Engineer: The target is trafficking protein particle complex subunit 2 from Galdieria, with this sequence: MAITFVIVSPQDQLLYEATFPPVSQTDETAHLREFILFASLDILEQVVWSTRDFYLKAIDRFNDQIIYGLVTASSVRLLLVSDGKSEEAVKNFLQEAYELYVKLALNPFFEPCKPILSTSFHERIQKLGKKYFV

The starting design is a 92-residue minibinder: MSRYLQVLLALIATFEAQASPDDPLLNNTIRQFRGLAVQLRQARSLEEQRRIFRQARRVYIDYYDEYLRQAAEGGGEGLEAYREWRRWRRNN

Here is the predicted structure of the unmutated complex.
């Protein structure tokens, strides 16, 4: 089954999206996963209030889909929807994806709250997905 | 166009691809989503967009609950899927 990972700005703008395996345009469930992810952002705001941890664990469940979240110090949200991968794999993926994002954001020419278009970042995220979800 | 509107319009399109005159449940669900898309076009704040999407989530849940209830009338795997979904509903 496919996993969808997104990075979202504090204003709910999509900054990055990846799927594992990479989505075909005929995957009708891709749109449902994005819908579920965006519907969970209201819930995520409530969870952030209740903890100091960056990794928020499972923040929402929708049928067999589990939504996990991680919030950075700059309030960027990393979200993942999965239909059966272990929480340990998801946690490790999100923590390493966060580290990759931080390295990207340390570049003095990095533009926060703009779509991430770096091909090297995308390649590293894809490799990370293969590490934990294949 | 806000990302919320883009996401809802994409979902509507997948539902419309499956629509027929003989499926009033799906047709009514599409109508409700279209109404929410109109509200999203008019929304002026992030909080309003989030609120409208909370309603959209409810519309989907109600659709899926009835969809599975109808499938459960055949017993077997349909009934098991409905029971699993109802357990999720009780906890969420």
């Amino acid at each position: 089954m496919a996993i969808t990972f997104v990075i979202v700005s504090p204003q709910d703008q999509l900054l990055y999206e990846a799927t594992f395996p990479p989505v075909s345009q005929t995957d009708e469930t891709a749109h449902l996963r994005e819908f579920i992810l965006f519907a969970s952002l209201d819930i995520l705001e409530q969870v952030v209030w209740s903890t100091r941890d960056f990794y928020l664990k499972a923040i929402d469940r929708f049928n067999d889909q589990i939504i996990y979240g991680l919030v950075t110090a700059s309030s960027v949200r990393l979200l993942l929807v999965s239909d059966g991968k272990s929480e340990e794999a998801v946690k490790n993926f999100l923590q390493e994806a966060y580290e990759l994002y931080v390295k990207l954001a340390l570049n003095p020419f990095f533009e926060p709250c703009k779509p991430i278009l770096s091909t090297s970042f995308h390649e590293r995220i894809q490799k990370l997905g293969k590490k934990y979800f294949v | 166009m806000s990302r919320y509107l883009q996401v809802l319009l994409a979902l509507i399109a997948t539902f419309e691809a499956q629509a027929s005159p003989d499926d009033p449940l799906l047709n009514n669900t599409i109508r409700q989503f279209r109404g929410l898309a109109v509200q999203l076009r008019q929304a002026r704040s992030l909080e309003e967009q989030r609120r409208i999407f909370r309603q959209a989530r409810r519309v989907y849940i109600d659709y899926y609950d009835e969809y599975l209830r109808q499938a459960a009338e055949g017993g077997g795997e349909g009934l098991e899927a409905y029971r699993e979904w109802r357990r999720w509903r009780r906890n969420n």

How does it sit on the target?

Analyst: The structures here are modelled, so every binding effect is a prediction rather than a measurement. Binder helices 1 and 3 lie against a target helix, where the binder's Val7, Leu11, Phe53, Ala56 and Tyr60 surround target Phe35. Alongside, binder Arg50, Arg54 and Arg57 pair with acidic target residues, while Trp85 and Trp88 on helix 4 reach the region around target Asn63.

Engineer: Would Arg54Tyr in the binder be a gain or a loss for binding?

Analyst: A large predicted loss. Arg54, on helix 3, forms a salt bridge with target Asp42, and a neutral tyrosine cannot supply that charge. The variant has no reliable placement on the target, so the bridge's importance is an inference. The starting design remains the current lead.

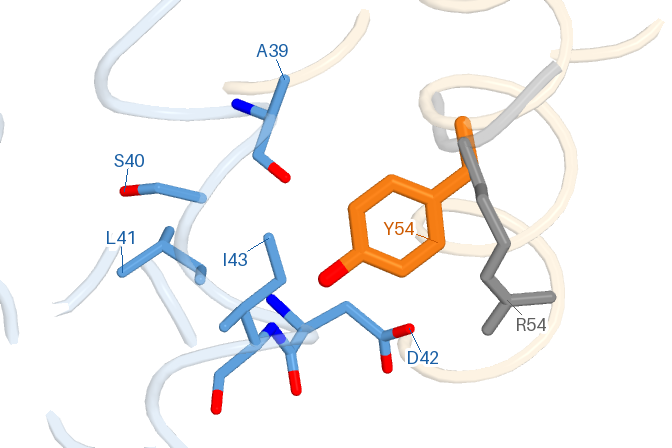
Arg54Tyr laid onto the earlier pose near target Asp42, with the old side chain gray, the new one orange and target residues blue. Each close-up shows one of several predicted models, with close polar atoms joined by dashes; the discussion ignores those that don't recur across predictions.

Engineer: True or false: the Thr14Asp variant binds less tightly than the current lead.

Analyst: False; it is predicted to bind more tightly. Thr14, on helix 1, rests against target His31. Aspartate keeps that contact and adds a hydrogen bond, probably because its carboxylate is a good acceptor for the histidine ring. This variant becomes the current lead.

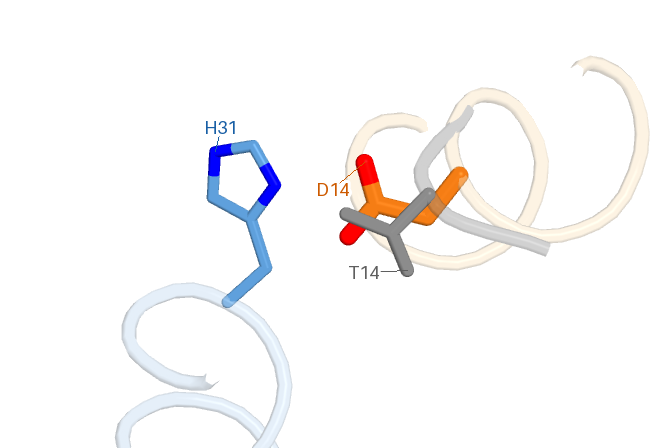
Thr14Asp beside target His31.

Engineer: Are Asp14Leu and Trp85Phe together tolerated without loss of affinity?

Analyst: No, predicted affinity is lost. Leucine gives up target His31, hydrogen bond included, and leans on target Glu28 instead. Either ring at binder position 85 touches target Asn63. The lost bond is the likelier cause, though the substitutions are not separated.

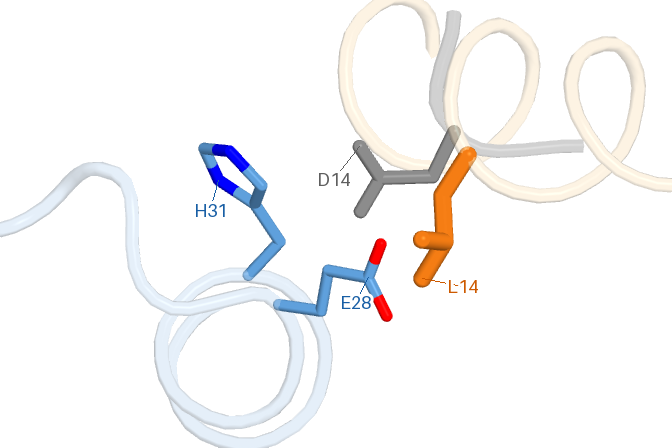
Asp14Leu with target Glu28 and His31.

Engineer: Would Arg3Ser with Trp85Phe bind any differently from the current lead?

Analyst: Yes, more strongly in the prediction. On helix 1, Arg3 has a salt bridge to target Glu34. Serine trades it for hydrogen bonds to target Gln13 and the backbone of target Leu14, suggesting that a short polar side chain suits this loop. Binder Phe85 still meets target Asn63. Neither substitution earns the credit alone, and both join Asp14 in the current lead.

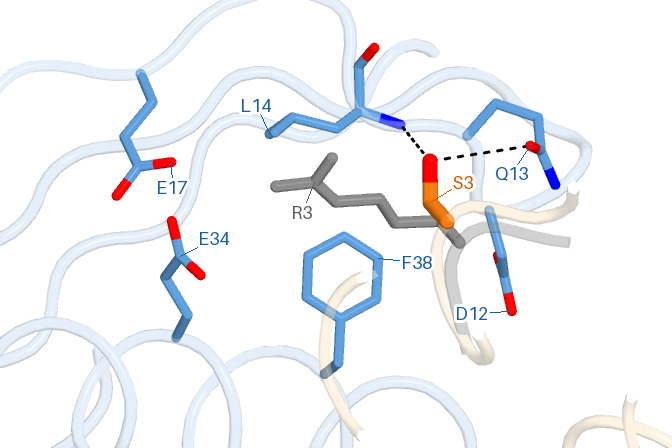
Arg3Ser among target Gln13, Leu14, Glu34 and Phe38.

Engineer: After Tyr4Val and Ala56Leu, how well does the binder bind?

Analyst: Far less well, by prediction. Binder Tyr4 hydrogen-bonds to target Asp12 and lies against Phe38 and Leu41, while binder Ala56 tucks against target Phe35. The variant sits differently, with Val4 at target Tyr98 and Leu56 at target Leu106. Losing the ring, crowding Phe35, or both could displace it.

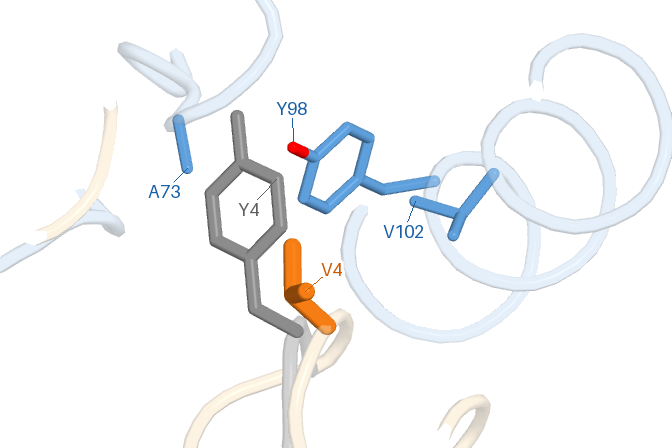
Tyr4Val near target Ala73, Tyr98 and Val102, with the old binder laid onto the variant's pose.

Engineer: Is Asp14Ser with Tyr64Thr an improvement or a regression?

Analyst: A predicted regression. Serine only grazes target His31 and Glu28, without aspartate's hydrogen bond. Binder position 64 hardly reaches target Asn63 either way. That again points toward Asp14, although binder Trp88 also loses target Arg61, and binder Arg50 loses target Asp42.

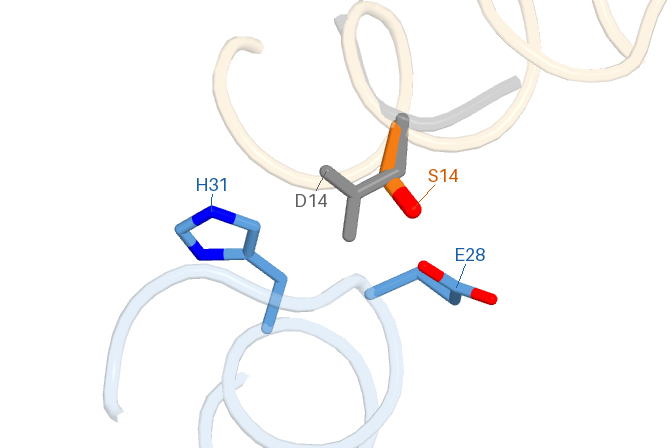
Asp14Ser with target Glu28 and His31.

Engineer: Would Phe53Trp be a gain or a loss?

Analyst: A computed loss. Phe53, on helix 3, nestles among target Phe35, Phe38 and Ala39. Tryptophan keeps those neighbours and adds a hydrogen bond to the Phe35 backbone, but binder Arg57 loses its salt bridge to target Asp60. The larger ring may disturb the surrounding fit by more than the new bond repays.

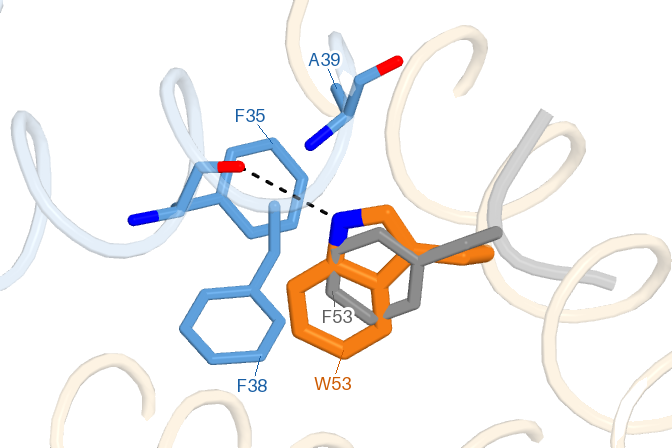
Phe53Trp against target Phe35, Phe38 and Ala39.

Engineer: True or false: Ser3Thr with Tyr60Trp binds less tightly than the current lead.

Analyst: False; predicted binding is roughly equal. Threonine also carries a hydroxyl and preserves the hydrogen bonds to target Gln13 and Leu14. On helix 3, tryptophan covers target Leu32, Phe35 and Phe62 just as tyrosine does. Neither substitution is carried forward.

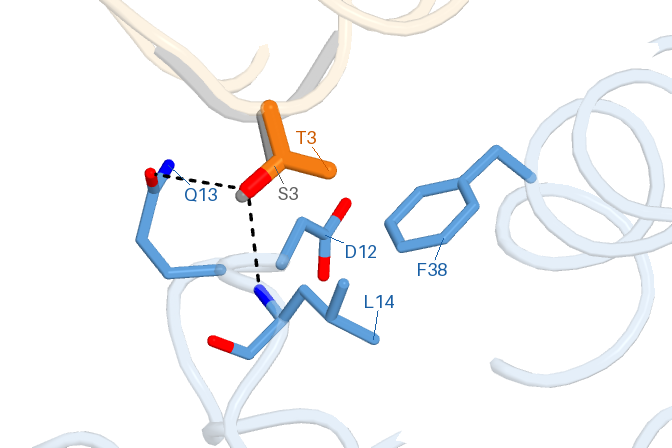
Ser3Thr beside target Gln13, Leu14 and Phe38.

Engineer: Are Ser3Tyr and Phe85Tyr tolerated without loss of affinity?

Analyst: No, modelled affinity falls sharply. Binder Tyr3 reaches target Glu34 with a hydrogen bond but abandons those to the target loop, perhaps because its hydroxyl sits too far out. Binder Tyr85 scarcely meets target Asn63, and binder Trp88 loses its bond to the target Arg61 backbone. Either site could contribute.

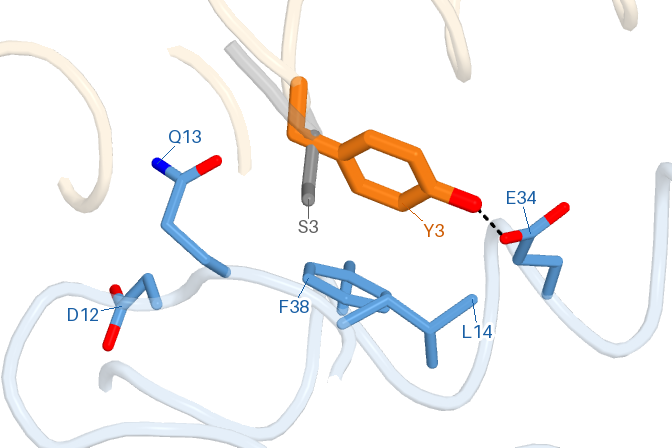
Ser3Tyr among target Gln13, Leu14, Glu34 and Phe38.

Engineer: Would Phe53Tyr with Tyr60Trp bind any differently?

Analyst: Essentially no differently, as modelled. Tyr53 retains target Phe35, Phe38 and Ala39, and Trp60 retains target Leu32, Phe35 and Phe62, though binder Arg57 slips off target Ala39. These aromatic rings appear to cover the hydrophobic surface comparably. The current lead stands.

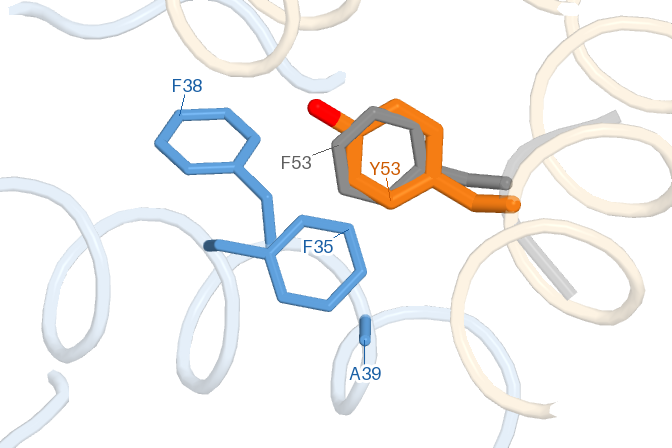
Phe53Tyr against target Phe35, Phe38 and Ala39.

Engineer: After Gln18Lys, how well does it bind?

Analyst: It is expected to bind about as well as before. In the current lead, Gln18 on helix 1 has no consistent target partner. Lysine gains a salt bridge with target Glu28, but such pairs can add little when water competes for both charges. The substitution is not kept.

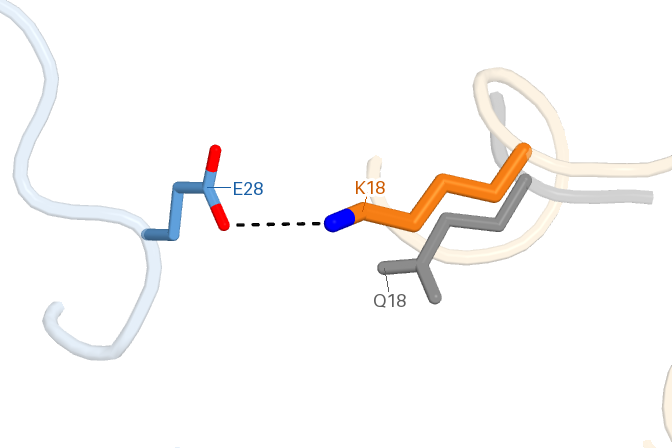
Gln18Lys beside target Glu28.

Engineer: Is Leu11Pro with Phe53Tyr an improvement or a regression?

Analyst: A large predicted regression, with no dependable bound arrangement. Binder Leu11 normally presses against target Leu32 and Phe35. Since Tyr53 is tolerated alongside Trp60, suspicion falls on proline, which lacks the backbone hydrogen a helix needs and could distort helix 1.

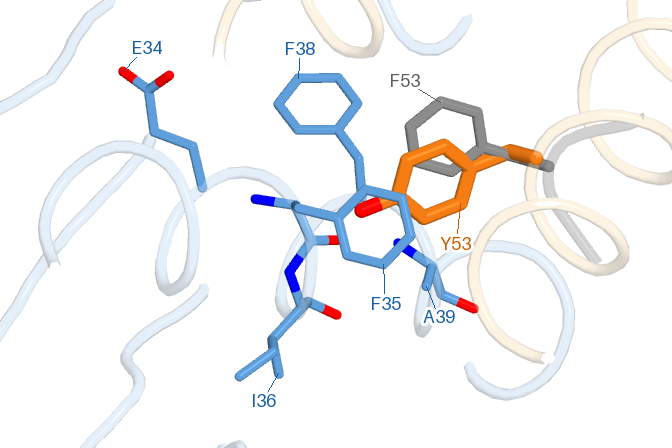
Phe53Tyr in the variant with Leu11Pro, laid onto the earlier pose near target Phe35, Phe38 and Ala39.

Engineer: Would Arg57Tyr with Tyr64His be a gain or a loss?

Analyst: Neither one, by prediction. On helix 3, Tyr57 loses arginine's salt bridge to target Asp60 but keeps target Ala39 and Phe62 and adds Phe35. Binder His64 only brushes target Phe62, which binder Phe85 now contacts. Extra nonpolar contact may offset the lost charge pair. The current lead is unchanged.

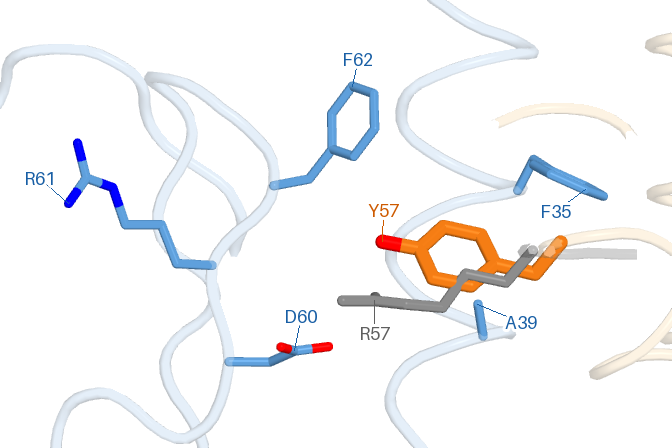
Arg57Tyr among target Phe35, Ala39, Asp60 and Phe62.

Engineer: True or false: Phe53Met with Asn92Thr binds less tightly.

Analyst: False; computed binding is about equal, and the current lead stays. Methionine keeps target Phe35 but not Phe38 or Ala39, and binder Tyr60 loses touch with Phe35. At the binder's tail, Thr92 drops a faint contact with target Arg61. The thinner packing does not explain the even result, though binder Arg50 also escapes the like charge of target Arg77.

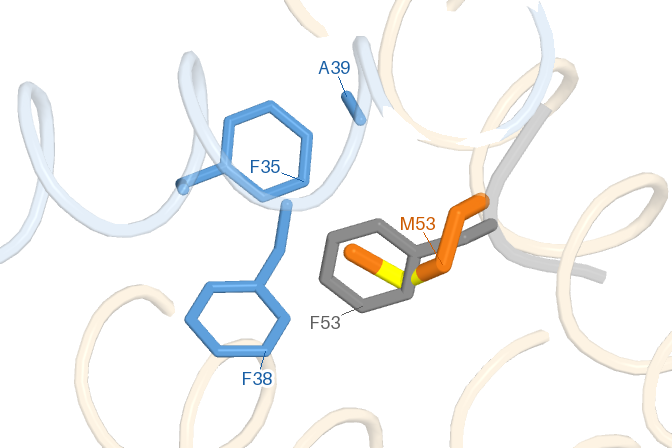
Phe53Met with target Phe35, Phe38 and Ala39.

Engineer: Are Ser3Leu and Arg57Ile tolerated without loss of affinity?

Analyst: No, much of the predicted affinity is lost. Leu3 has no hydroxyl for the target loop, and Ile57 exchanges target Asp60 and Phe62 for Phe35 and Ile36. The binder shifts, pulling its Asp14 from target His31 and its Val7 from target Phe38. The blame cannot be divided between the substitutions.

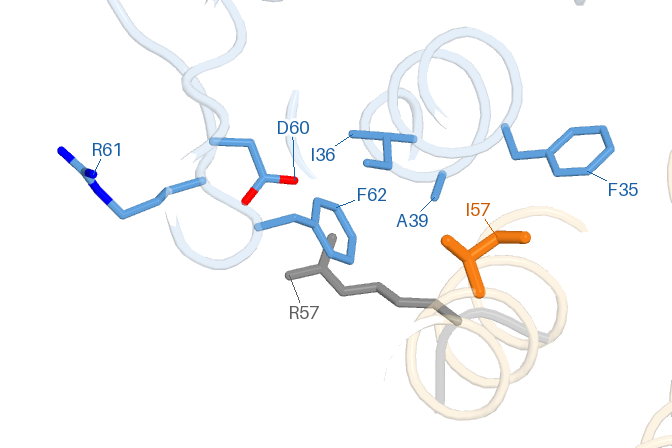
Arg57Ile among target Phe35, Ile36, Ala39 and Asp60.

Engineer: Would Leu46Thr leave it binding any differently?

Analyst: No, predicted binding is essentially the same. Leu46, on helix 3, touches target Gln11 and Asp12, while threonine reaches only Asp12. This polar loop seems not to need a large hydrophobic partner there. The current lead keeps leucine.

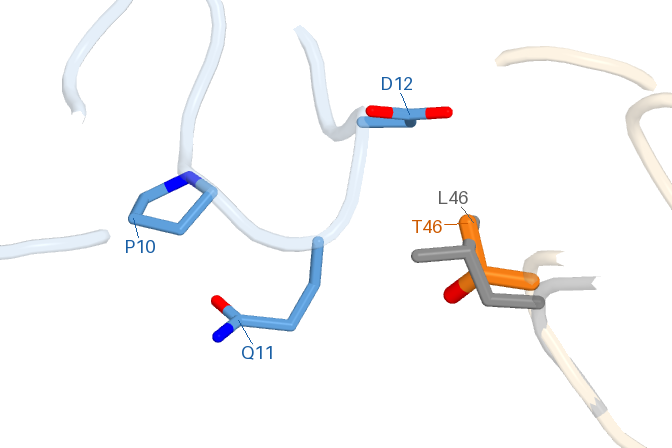
Leu46Thr beside target Pro10, Gln11 and Asp12.

Engineer: After Ala56Ile and Arg57Ala, how well does it bind?

Analyst: Far less well in the prediction, with no trustworthy pose. Branched isoleucine may crowd target Phe35, where alanine fits. Shortening Arg57 also removes the side chain that meets target Ala39, Asp60 and Phe62. Either or both could be responsible.

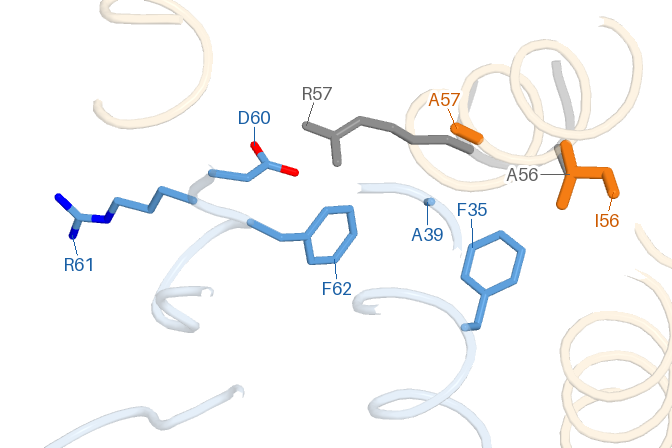
Arg57Ala and Ala56Ile laid onto the earlier pose near target Phe35, Asp60 and Phe62.

Engineer: Is Leu11Ala an improvement or a regression?

Analyst: A predicted regression. Leucine reaches from helix 1 to target Leu32 and Phe35, whereas alanine makes no lasting contact. Alanine suits helices well, so the likely cost is the missing hydrophobic packing.

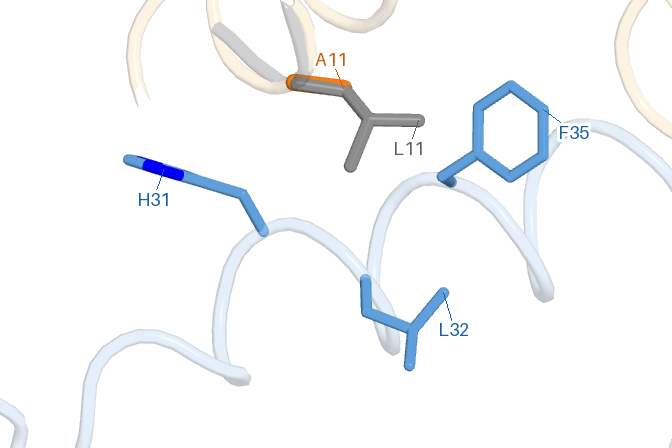
Leu11Ala with target His31, Leu32 and Phe35.

Engineer: Which design comes out best overall?

Analyst: The one carrying Arg3Ser, Thr14Asp and Trp85Phe, which is predicted to bind far better than the start, with a confidently modelled interface. Its sequence is: MSSYLQVLLALIADFEAQASPDDPLLNNTIRQFRGLAVQLRQARSLEEQRRIFRQARRVYIDYYDEYLRQAAEGGGEGLEAYREFRRWRRNN

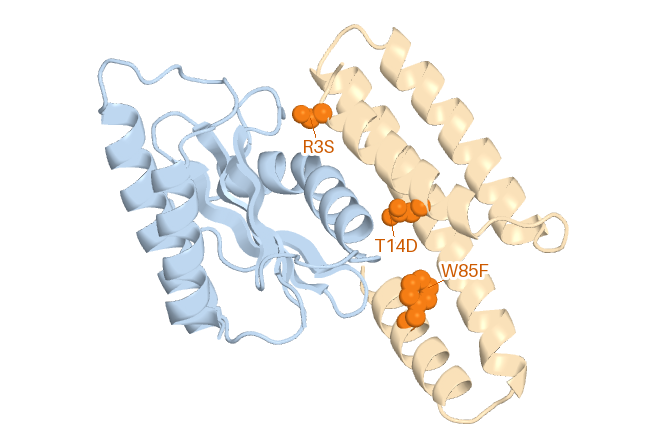
The whole final complex, with the target pale blue, the binder pale orange and side chains that differ from the start as orange spheres.

Engineer: What does this target want from a binder?

Analyst: The predictions favor hydrophobic cover over target Leu32, Phe35, Phe38 and Phe62, supplied by binder Tyr4, Val7, Leu11, Phe53, Ala56, Tyr60 and Ile61. Position 11 benefits from leucine's reach. In paired substitutions, position 53 accepts tyrosine or methionine, and position 60 accepts tryptophan.

Around that core, they favor a small hydroxyl side chain at position 3 for target Gln13 and Leu14, aspartate at 14 for target His31, and arginine at 54 for target Asp42. Position 57 appears to suit a large side chain that reaches target Phe62, while binder Phe85 and Trp88 cover target Asn63.

They disfavor tyrosine at 54, tryptophan at 53 and alanine at 11. With less certainty, because the evidence comes from pairs, they also argue against proline in helix 1, bulky hydrophobic residues at 3 or 56, and smaller side chains at 4 or 57.